How a helical minibinder meets a loop-rich face of DsbD

The surface to be covered is a shallow patch where several loops meet the edges of strands. It offers an exposed aromatic ring and a proline, a group of acidic and polar loop residues, a pair of cysteines, and a strand that ends in a basic residue. It belongs to the N-terminal domain of the thiol:disulfide interchange protein DsbD from a Myxococcales bacterium. The binder is a 73-residue minibinder made of three helices. Every structure and every effect on binding described here was computed by a structure prediction model and its interface scoring; nothing was measured.

Target sequence: MRQTAVFVLLSSAAALGCQSTSKASEPTARPAAAPAVTAPVSAASVPAPAAPYTVRIVPGDAAVAKPATSLIEVTPGPGFHMNKDFPTRLRLTAAPGVTLGKNELLKEDAELSDEQLRFSVAFTATTAGQTTLSALGDFSICNDTTCKLIRDEKLAWDVDVKP

Starting binder sequence: GGGSTYSYYEILYYYYNYAYYYRLGNRRIARELRRILRRLLLQNGHSEKQAESILRQIEEEAEREQEEERRRQ

This is the structural model for those sequences.
């Protein structure tokens, strides 16, 4: 019985949580509906409050069968800094024709400072053309009084794979 | 904050376990885990307000998950 290390599924360095809010749940028709009437609106599909951080993605150069790297950089907004004592991680989704170096990156795989969080996503593509990579990010930022815990930040980017 | 490597992994352990037992509704264990996690956050340089902010967000996330599960049931 996988224990709830499951729900602490954020896979601590030691324990292998599998769950948190990423509980395999029933997303109810999110893409198909505008649930303005009955269901709460997904934060991803409505104007969220301005996030006190920005995300920059550098897809990098890729060619068939050559190792490639994409960069994901999180920068805290004014007055905020990265919280280095949080279970920082990036969970990557397999894509057709892409081999990932790792499917989960942890704090020790990242460049993490007060000013920035950077992940280097290693992959090798086997098919030329445009390929979309996807990930979920967990990280935290703080100002003097408040810390914000960001979980399951949806990230997606395109890589143009040369033949 | 910047604790040692062992301090970081200790904090991770309590992050995960507090969220777990809080979500299960095991209030006795959750209370103890909350106290320990709070202490570790303060020891690693978080202010009292920052530590409380973190603890409350863990609780709020757990409560949303409990509510979501009830709706599926």
């Amino acid at each position: 019985m996988r224990q709830t290390a499951v729900f602490v599924l954020l896979s601590s360095a030691a324990a292998l949580g599998c769950q948190s809010t990423s509980k395999a749940s029933e997303p109810t028709a999110r893409p198909a509906a505008a649930p303005a009437v009955t269901a709460p609106v997904s934060a991803a599909s409505v104007p969220a409050p301005a996030a006190p951080y920005t995300v920059r993605i550098v897809p990098g150069d890729a060619a068939v069968a050559k190792p490639a790297t994409s960069l994901i950089e999180v920068t805290p907004g004014p007055g905020f800094h990265m919280n280095k004592d949080f279970p920082t991680r990036l969970r990557l989704t397999a894509a057709p024709g892409v081999t990932l170096g790792k499917n989960e990156l942890l704090k020790e795989d990242a460049e993490l400072s007060d000013e920035q969080l950077r992940f280097s996503v290693a992959f090798t593509a086997t098919t030329a053309g445009q390929t979309t990579l996807s990930a979920l990010g967990d990280f935290s930022i703080c100002n003097d009084t408040t810390c914000k815990l960001i979980r399951d930040e949806k990230l997606a980017w395109d890589v143009d794979v040369k033949p | 904050g910047g604790g040692s490597t062992y301090s970081y992994y200790e904090i991770l352990y309590y992050y995960y376990n507090y969220a777990y037992y809080y979500r299960l509704g095991n209030r006795r264990i959750a209370r103890e885990l909350r106290r320990i996690l709070r202490r570790l956050l303060l020891q690693n340089g978080h202010s009292e307000k920052q530590a409380e902010s973190i603890l409350r967000q863990i609780e709020e996330e757990a409560e949303r998950e409990q509510e979501e599960e009830r709706r599926r049931q």

In the starting model, two of the binder's helices did most of the work. On helix 1, Y8 lay against D85, F86 and K107 of the target and hydrogen-bonded to the backbone of F86, while I11, L12, Y15 and Y16 covered D85, F86 and P87. On helix 3, K49, Q50, S53, I54, Q57 and E61 followed the target from N143 to R151. Between them, N44 at the end of helix 2 and H46 in the following loop both hydrogen-bonded to D85.

The first round paired Y9K with H46F. On helix 1, Y9 hydrogen-bonded to the target's E108; in the loop before helix 3, H46 hydrogen-bonded to D85. The pair is predicted to be very harmful, and the best design so far stayed as it was. The model no longer placed the binder confidently, so no new contacts can be read. Phenylalanine cannot make a side-chain hydrogen bond to D85, which may be part of the reason, but this round does not separate the two mutations.

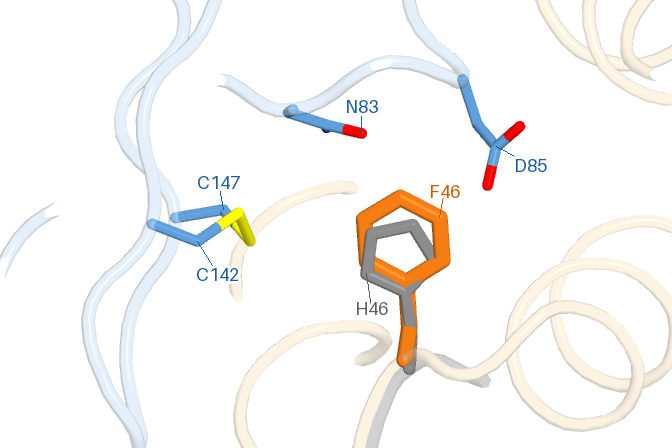
The H46F mutation, with the old side chain in gray, the new one in orange and target residues N83, D85, C142 and C147 in blue. Only one of the repeated predictions is pictured each time, with dashes for its possible hydrogen bonds; the description keeps to bonds found in a majority of the models.

The next round made Y16M and N17F, neighbors on helix 1. Y16 lay against P87 of the target, while N17 had no lasting contact with it. Together they are predicted to be harmless, with no real gain or loss, so the starting design was kept. The binder shifted in the model, and neither M16 nor F17 held a steady contact. Y8 also lost its hydrogen bond to the backbone of F86, and N44 no longer lay against D85. The contacts alone would suggest a loss, and they do not explain why the prediction held level.

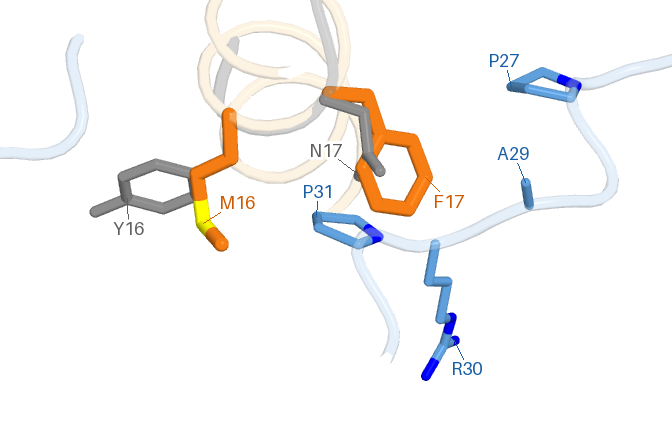
The Y16M and N17F mutations, with target residues P27, A29, R30 and P31.

Y8H and Y16I came next, again on helix 1. Y8 touched D85, F86 and K107 and hydrogen-bonded to the backbone of F86; Y16 rested on P87. The modelled interface deteriorated plainly, and neither mutation was kept. H8 now met only K107, through a hydrogen bond and side-chain contact, I16 touched nothing steadily, and the hydrogen bond from Y9 to E108 disappeared as the binder shifted. Histidine's smaller ring probably covers less of the surface around F86 than tyrosine does, though the share owed to each mutation is unknown.

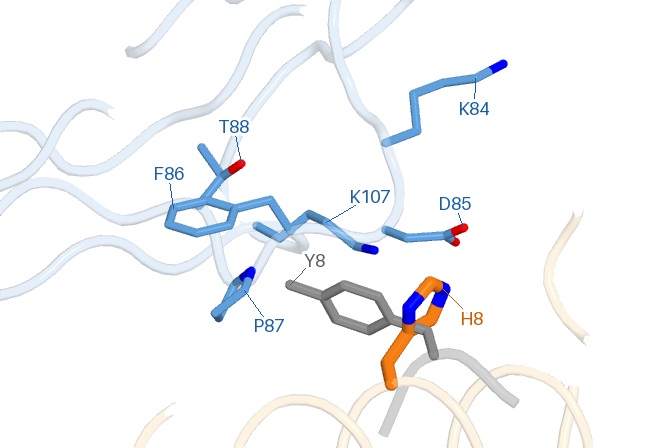
The Y8H mutation, with target residues K84, D85, F86, P87, T88 and K107.

A19S followed, at a helix 1 position with no steady contact with the target. The mutation is predicted to be harmless, leaving the interface about as good as before, and the best design so far did not change. S19 made no steady contact either, although the binder's pose moved somewhat. A small side chain had replaced another small one away from the target, so a near-neutral result is unsurprising.

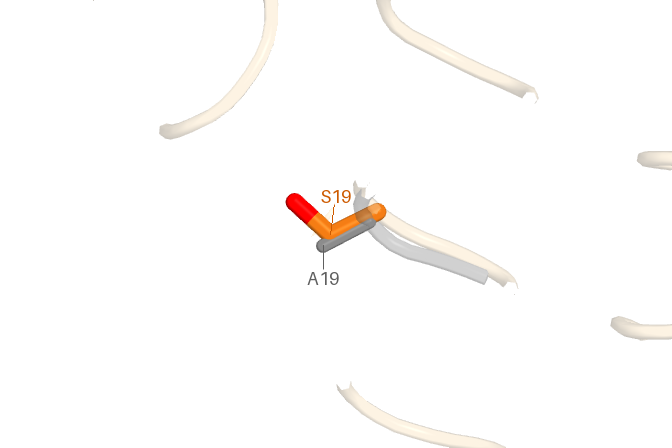
The A19S mutation, at a position with no target residue close enough to be drawn.

Another round cut a side chain back with Y15A. Y15, in the middle of helix 1, lay against both F86 and P87 of the target. This mutation is expected to hurt badly, and Y15 was retained. The model lost confidence in the binder's placement, so A15 has no contacts to report. Alanine lacks the large aromatic ring that covered F86 and P87, and losing that nonpolar contact is the likely cause.

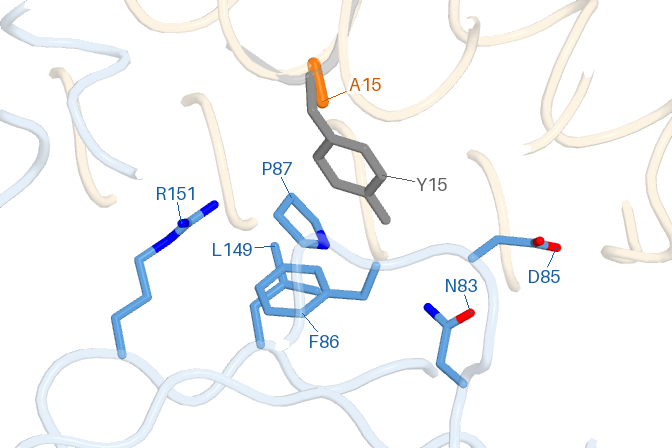
The Y15A mutation, with target residues N83, D85, F86, P87, L149 and R151.

Helix 3 was changed next, with Q50I and E65L. Q50 touched D144, T145 and C147, and its side chain hydrogen-bonded to the backbone of N143; its own backbone also hydrogen-bonded to that of T145. E65 had no steady contact with the target. The pair is predicted to be severely harmful and was not carried forward. No confident placement remained from which to read contacts. Isoleucine's side chain cannot form the hydrogen bond that glutamine made, a plausible reason, though E65L may have contributed.

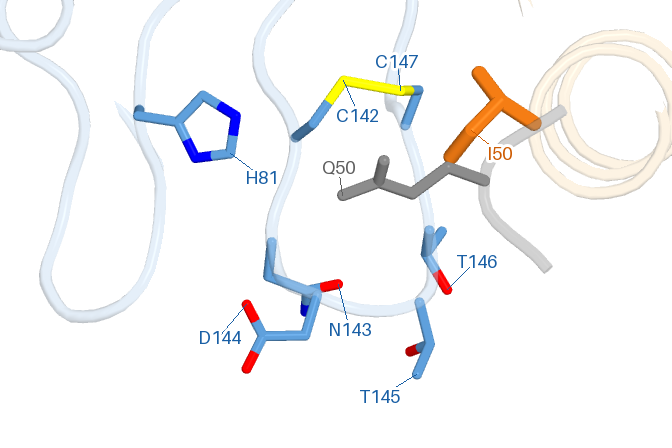
The Q50I mutation, with target residues H81, C142, N143, D144, T145, T146 and C147.

G3K and S53T were then tried together. G3, in the flexible start of the binder, only grazed D85. S53, on helix 3, sat against T146 and hydrogen-bonded to the backbone of C147. The modelled interface deteriorated sharply, so both original residues stayed. The binder again had no reliable position in the model. Threonine keeps serine's hydroxyl group but adds bulk, so a tight fit at S53 is one possible explanation; the pairing with G3K leaves it unproven.

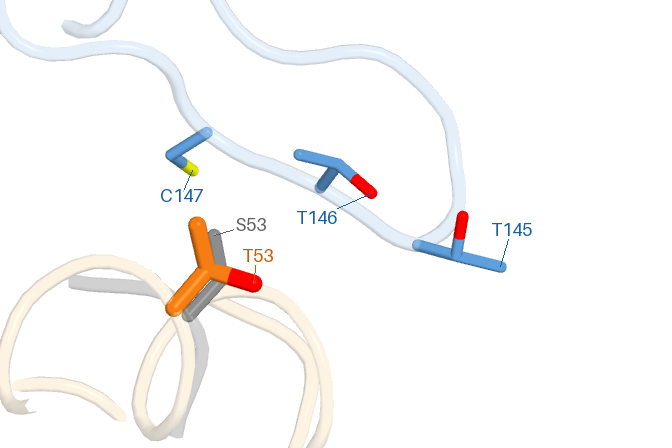
The S53T mutation, with target residues T145, T146 and C147.

The following round made the single mutation E61Q. Toward the far end of helix 3, E61 touched the target's R151 and formed a salt bridge with it. The mutation is predicted to be harmful, by a clear margin, and E61 was kept. Q61 still touched R151, but the salt bridge was gone, and in the shifted pose N44 lost its contact and hydrogen bond with D85. Glutamine is close to glutamate in size but carries no charge, so the lost attraction to the basic R151 probably matters here.

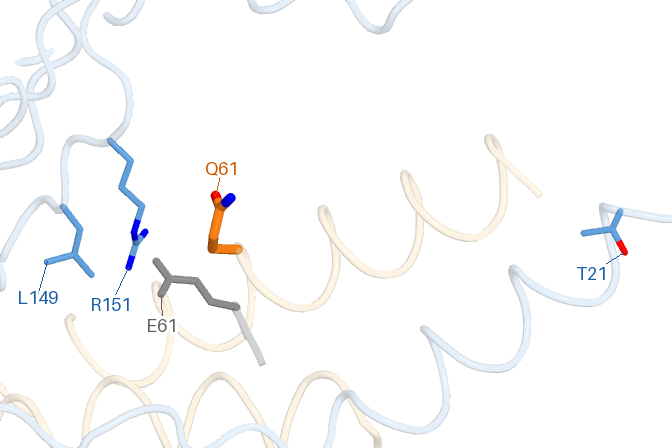
The E61Q mutation, with target residues T21, L149 and R151.

H46F now returned without Y9K. As before, H46 supplied a hydrogen bond to the target's D85. On its own, the mutation is expected to hurt a great deal, and the best design so far remained the starting one. With F46 the model had no confident placement to offer. This shows that H46F is enough to cause a large predicted loss, which fits the replacement of a polar, hydrogen-bonding side chain by a nonpolar one beside an acidic residue. It leaves the effect of Y9K unknown.

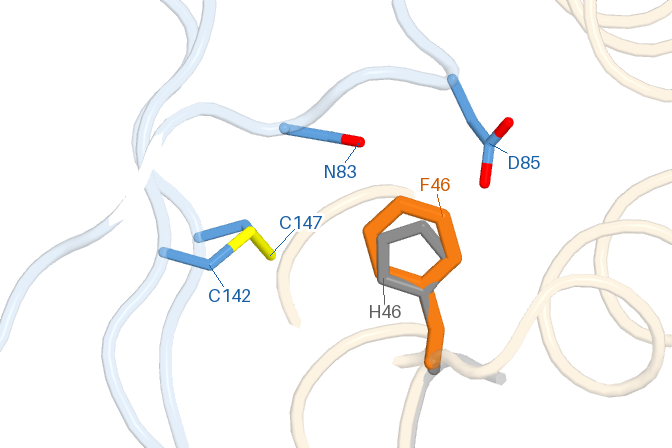
The H46F mutation made alone, with target residues N83, D85, C142 and C147.

S53N was paired with R72D. S53 held the same place against T146, with its hydrogen bond to the backbone of C147, while R72, near the end of helix 3, touched nothing on the target. Together they are predicted to be very harmful, and neither was adopted. The binder's placement was too uncertain to give contacts. Asparagine is polar but larger than serine, so crowding is again possible, as it was with threonine, but R72D was present too.

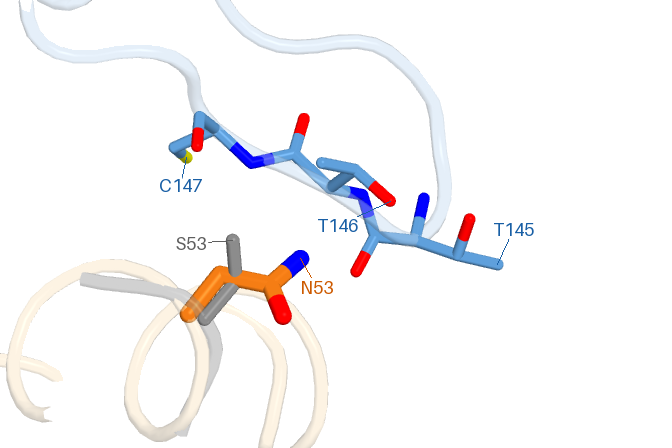
The S53N mutation, with target residues T145, T146 and C147.

Y22R changed a residue near the end of helix 1 that had no steady contact with the target. The mutation is predicted to be helpful, and the design carrying R22 became the best so far. R22 made no steady contact either, though the pose shifted. The contacts therefore do not explain the gain; an indirect effect on the binder itself is possible, but the model does not show one clearly.

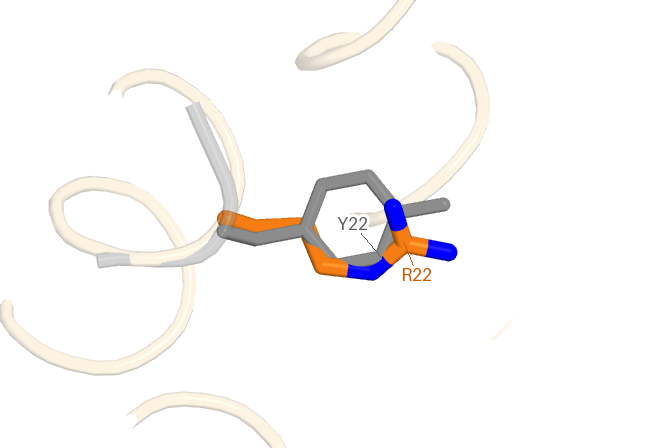
The Y22R mutation, at a position with no target residue close enough to be drawn.

With R22 in place, G3N was tried. In this new background G3 no longer had even its grazing contact with the target. The mutation is predicted to be harmless, neither raising nor lowering the design appreciably, and G3 was kept. N3 gained no steady contact, although the pose shifted. At a loose end that is not holding the target, a small polar side chain might be expected to matter little.

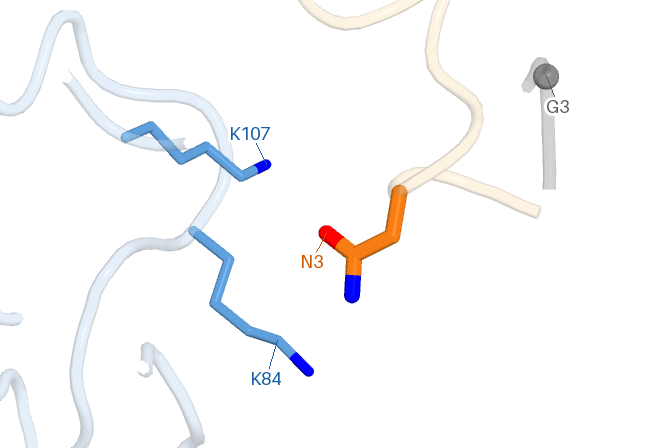
The G3N mutation, with target residues K84 and K107.

L12V and R39Q were then added to the design with R22. L12, on helix 1, lay against P87 of the target; R39, on helix 2, had no steady target contact. The modelled interface improved, and both mutations were carried forward alongside Y22R. V12 kept the contact with P87, Q39 still touched nothing steadily, and the pose shifted. Valine is smaller than leucine but also nonpolar, which fits the contact being kept. The contacts do not show where the gain came from, or which mutation deserves it.

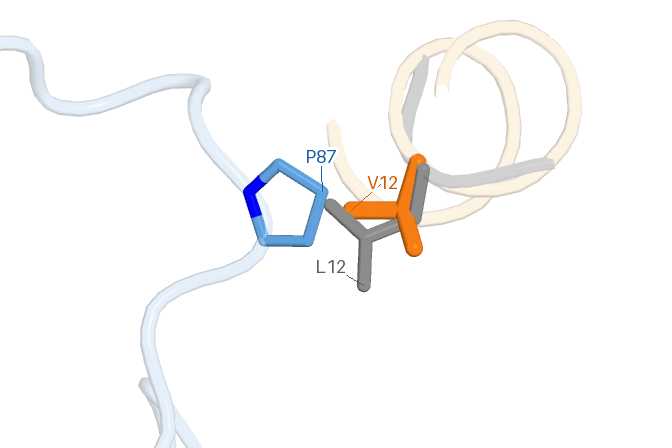
The L12V mutation, with target residue P87.

E52K and I58L were both on helix 3. E52 did not touch the target steadily, and I58 just brushed L149 and R151. The pair is predicted to be harmless, with no meaningful change, so the best design so far stood. L58 rested more firmly on L149, E61 gained side-chain contact with R151, and K52 remained without a steady contact. Leucine and isoleucine are similar in size and equally nonpolar, and the added contact brought no predicted advantage.

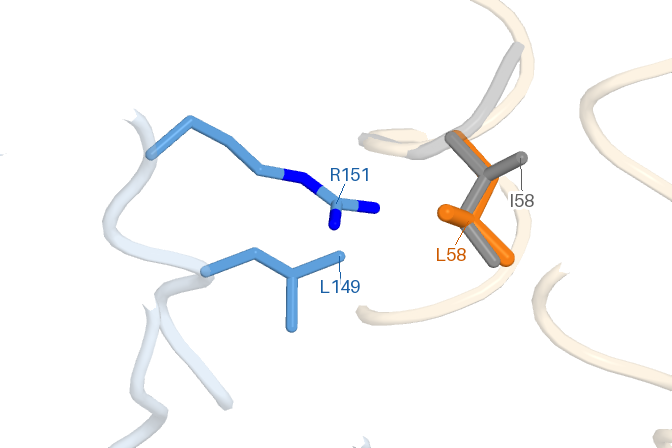
The I58L mutation, with target residues L149 and R151.

Q50E tested the glutamine on helix 3 by itself. Q50 still touched D144, T145 and C147 and hydrogen-bonded to the backbone of N143. The mutation is predicted to be extremely harmful, and Q50 stayed. The model could not place the binder with confidence. Glutamate is nearly the same size as glutamine but negatively charged, so repulsion from the nearby D144 is a likely contributor.

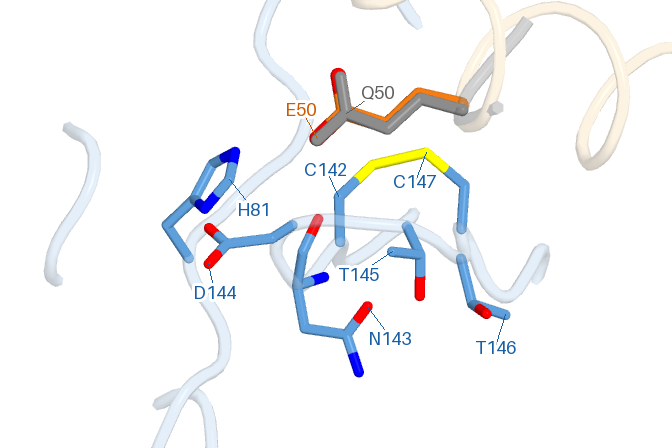
The Q50E mutation, with target residues H81, C142, N143, D144, T145, T146 and C147.

R23F on helix 1 and E68I on helix 3 replaced two charged residues, neither in steady contact with the target. The modelled interface deteriorated greatly, and both charged residues were retained. F23 and I68 found no steady contact, and the binder shifted. The contacts do not account for so large a loss, nor do they show which mutation caused it.

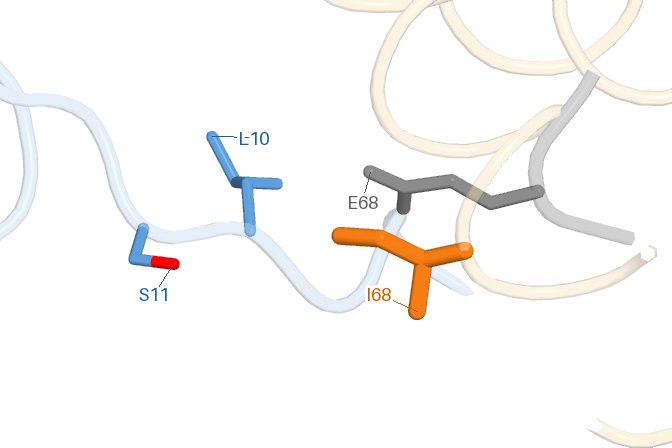
The E68I mutation, with target residues L10 and S11.

E61T was combined with E68L. E61 held its salt bridge with R151, while E68 had no steady contact with the target. The pair is expected to hurt severely, and the best design so far was left unchanged. No confident placement was available for either new residue. Threonine is shorter and uncharged, so it cannot replace the salt bridge, but E68L may also have played a part.

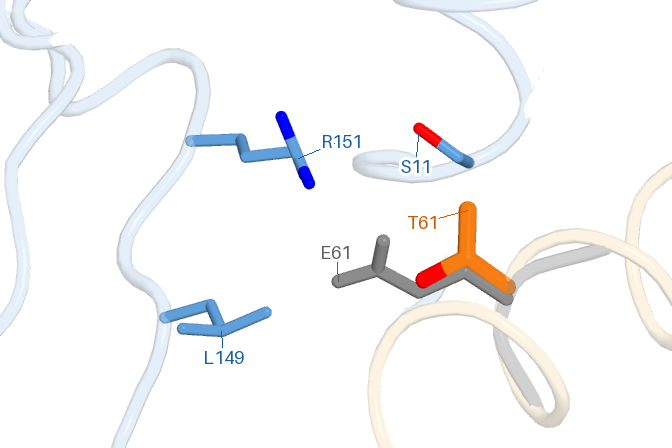
The E61T mutation, with target residues S11, L149 and R151.

The best design overall was therefore the one carrying L12V, Y22R and R39Q, predicted to be far better than the start.

Final binder sequence: GGGSTYSYYEIVYYYYNYAYYRRLGNRRIARELRRILRQLLLQNGHSEKQAESILRQIEEEAEREQEEERRRQ

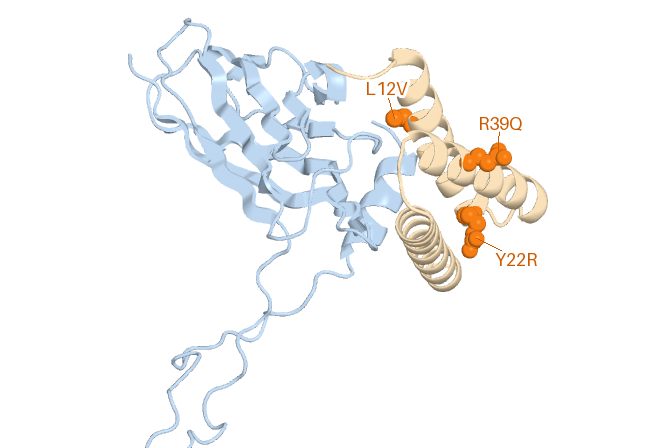
The whole final complex, with the target in pale blue, the binder in pale orange and the side chains that differ from the start as orange spheres.

In its model, Y8 hydrogen-bonds to the backbone of both F86 and T88, H46 to N83 and D85, and S47 to the backbone of D144. The contacts of Q50, S53, I54 and Q57 with the strand side of the site remain, as does the salt bridge from E61 to R151.

For this target, the predictions favor a nonpolar and aromatic helix 1 over F86 and P87. Y15 should keep its large ring, and Y8 is best left as tyrosine, though its replacement was tested only together with Y16I. Position 12 accepts valine, while Y16 may be less critical, since a design without its P87 contact held level. Near D85, position 46 needs a polar side chain that can hydrogen-bond, and phenylalanine is to be avoided. Position 50 calls for a neutral, hydrogen-bonding glutamine; a negative charge there is predicted to be very costly, and a nonpolar side chain looks poor as well. Position 53 seems to want the small, polar serine, although both larger replacements came with a second mutation. Position 61 favors a negative charge to pair with R151. Away from the contacts, Y22R is predicted to help, and R39Q is acceptable alongside L12V, but swapping charged residues such as R23 and E68 for nonpolar ones is a risk, even though the contacts give no clear reason.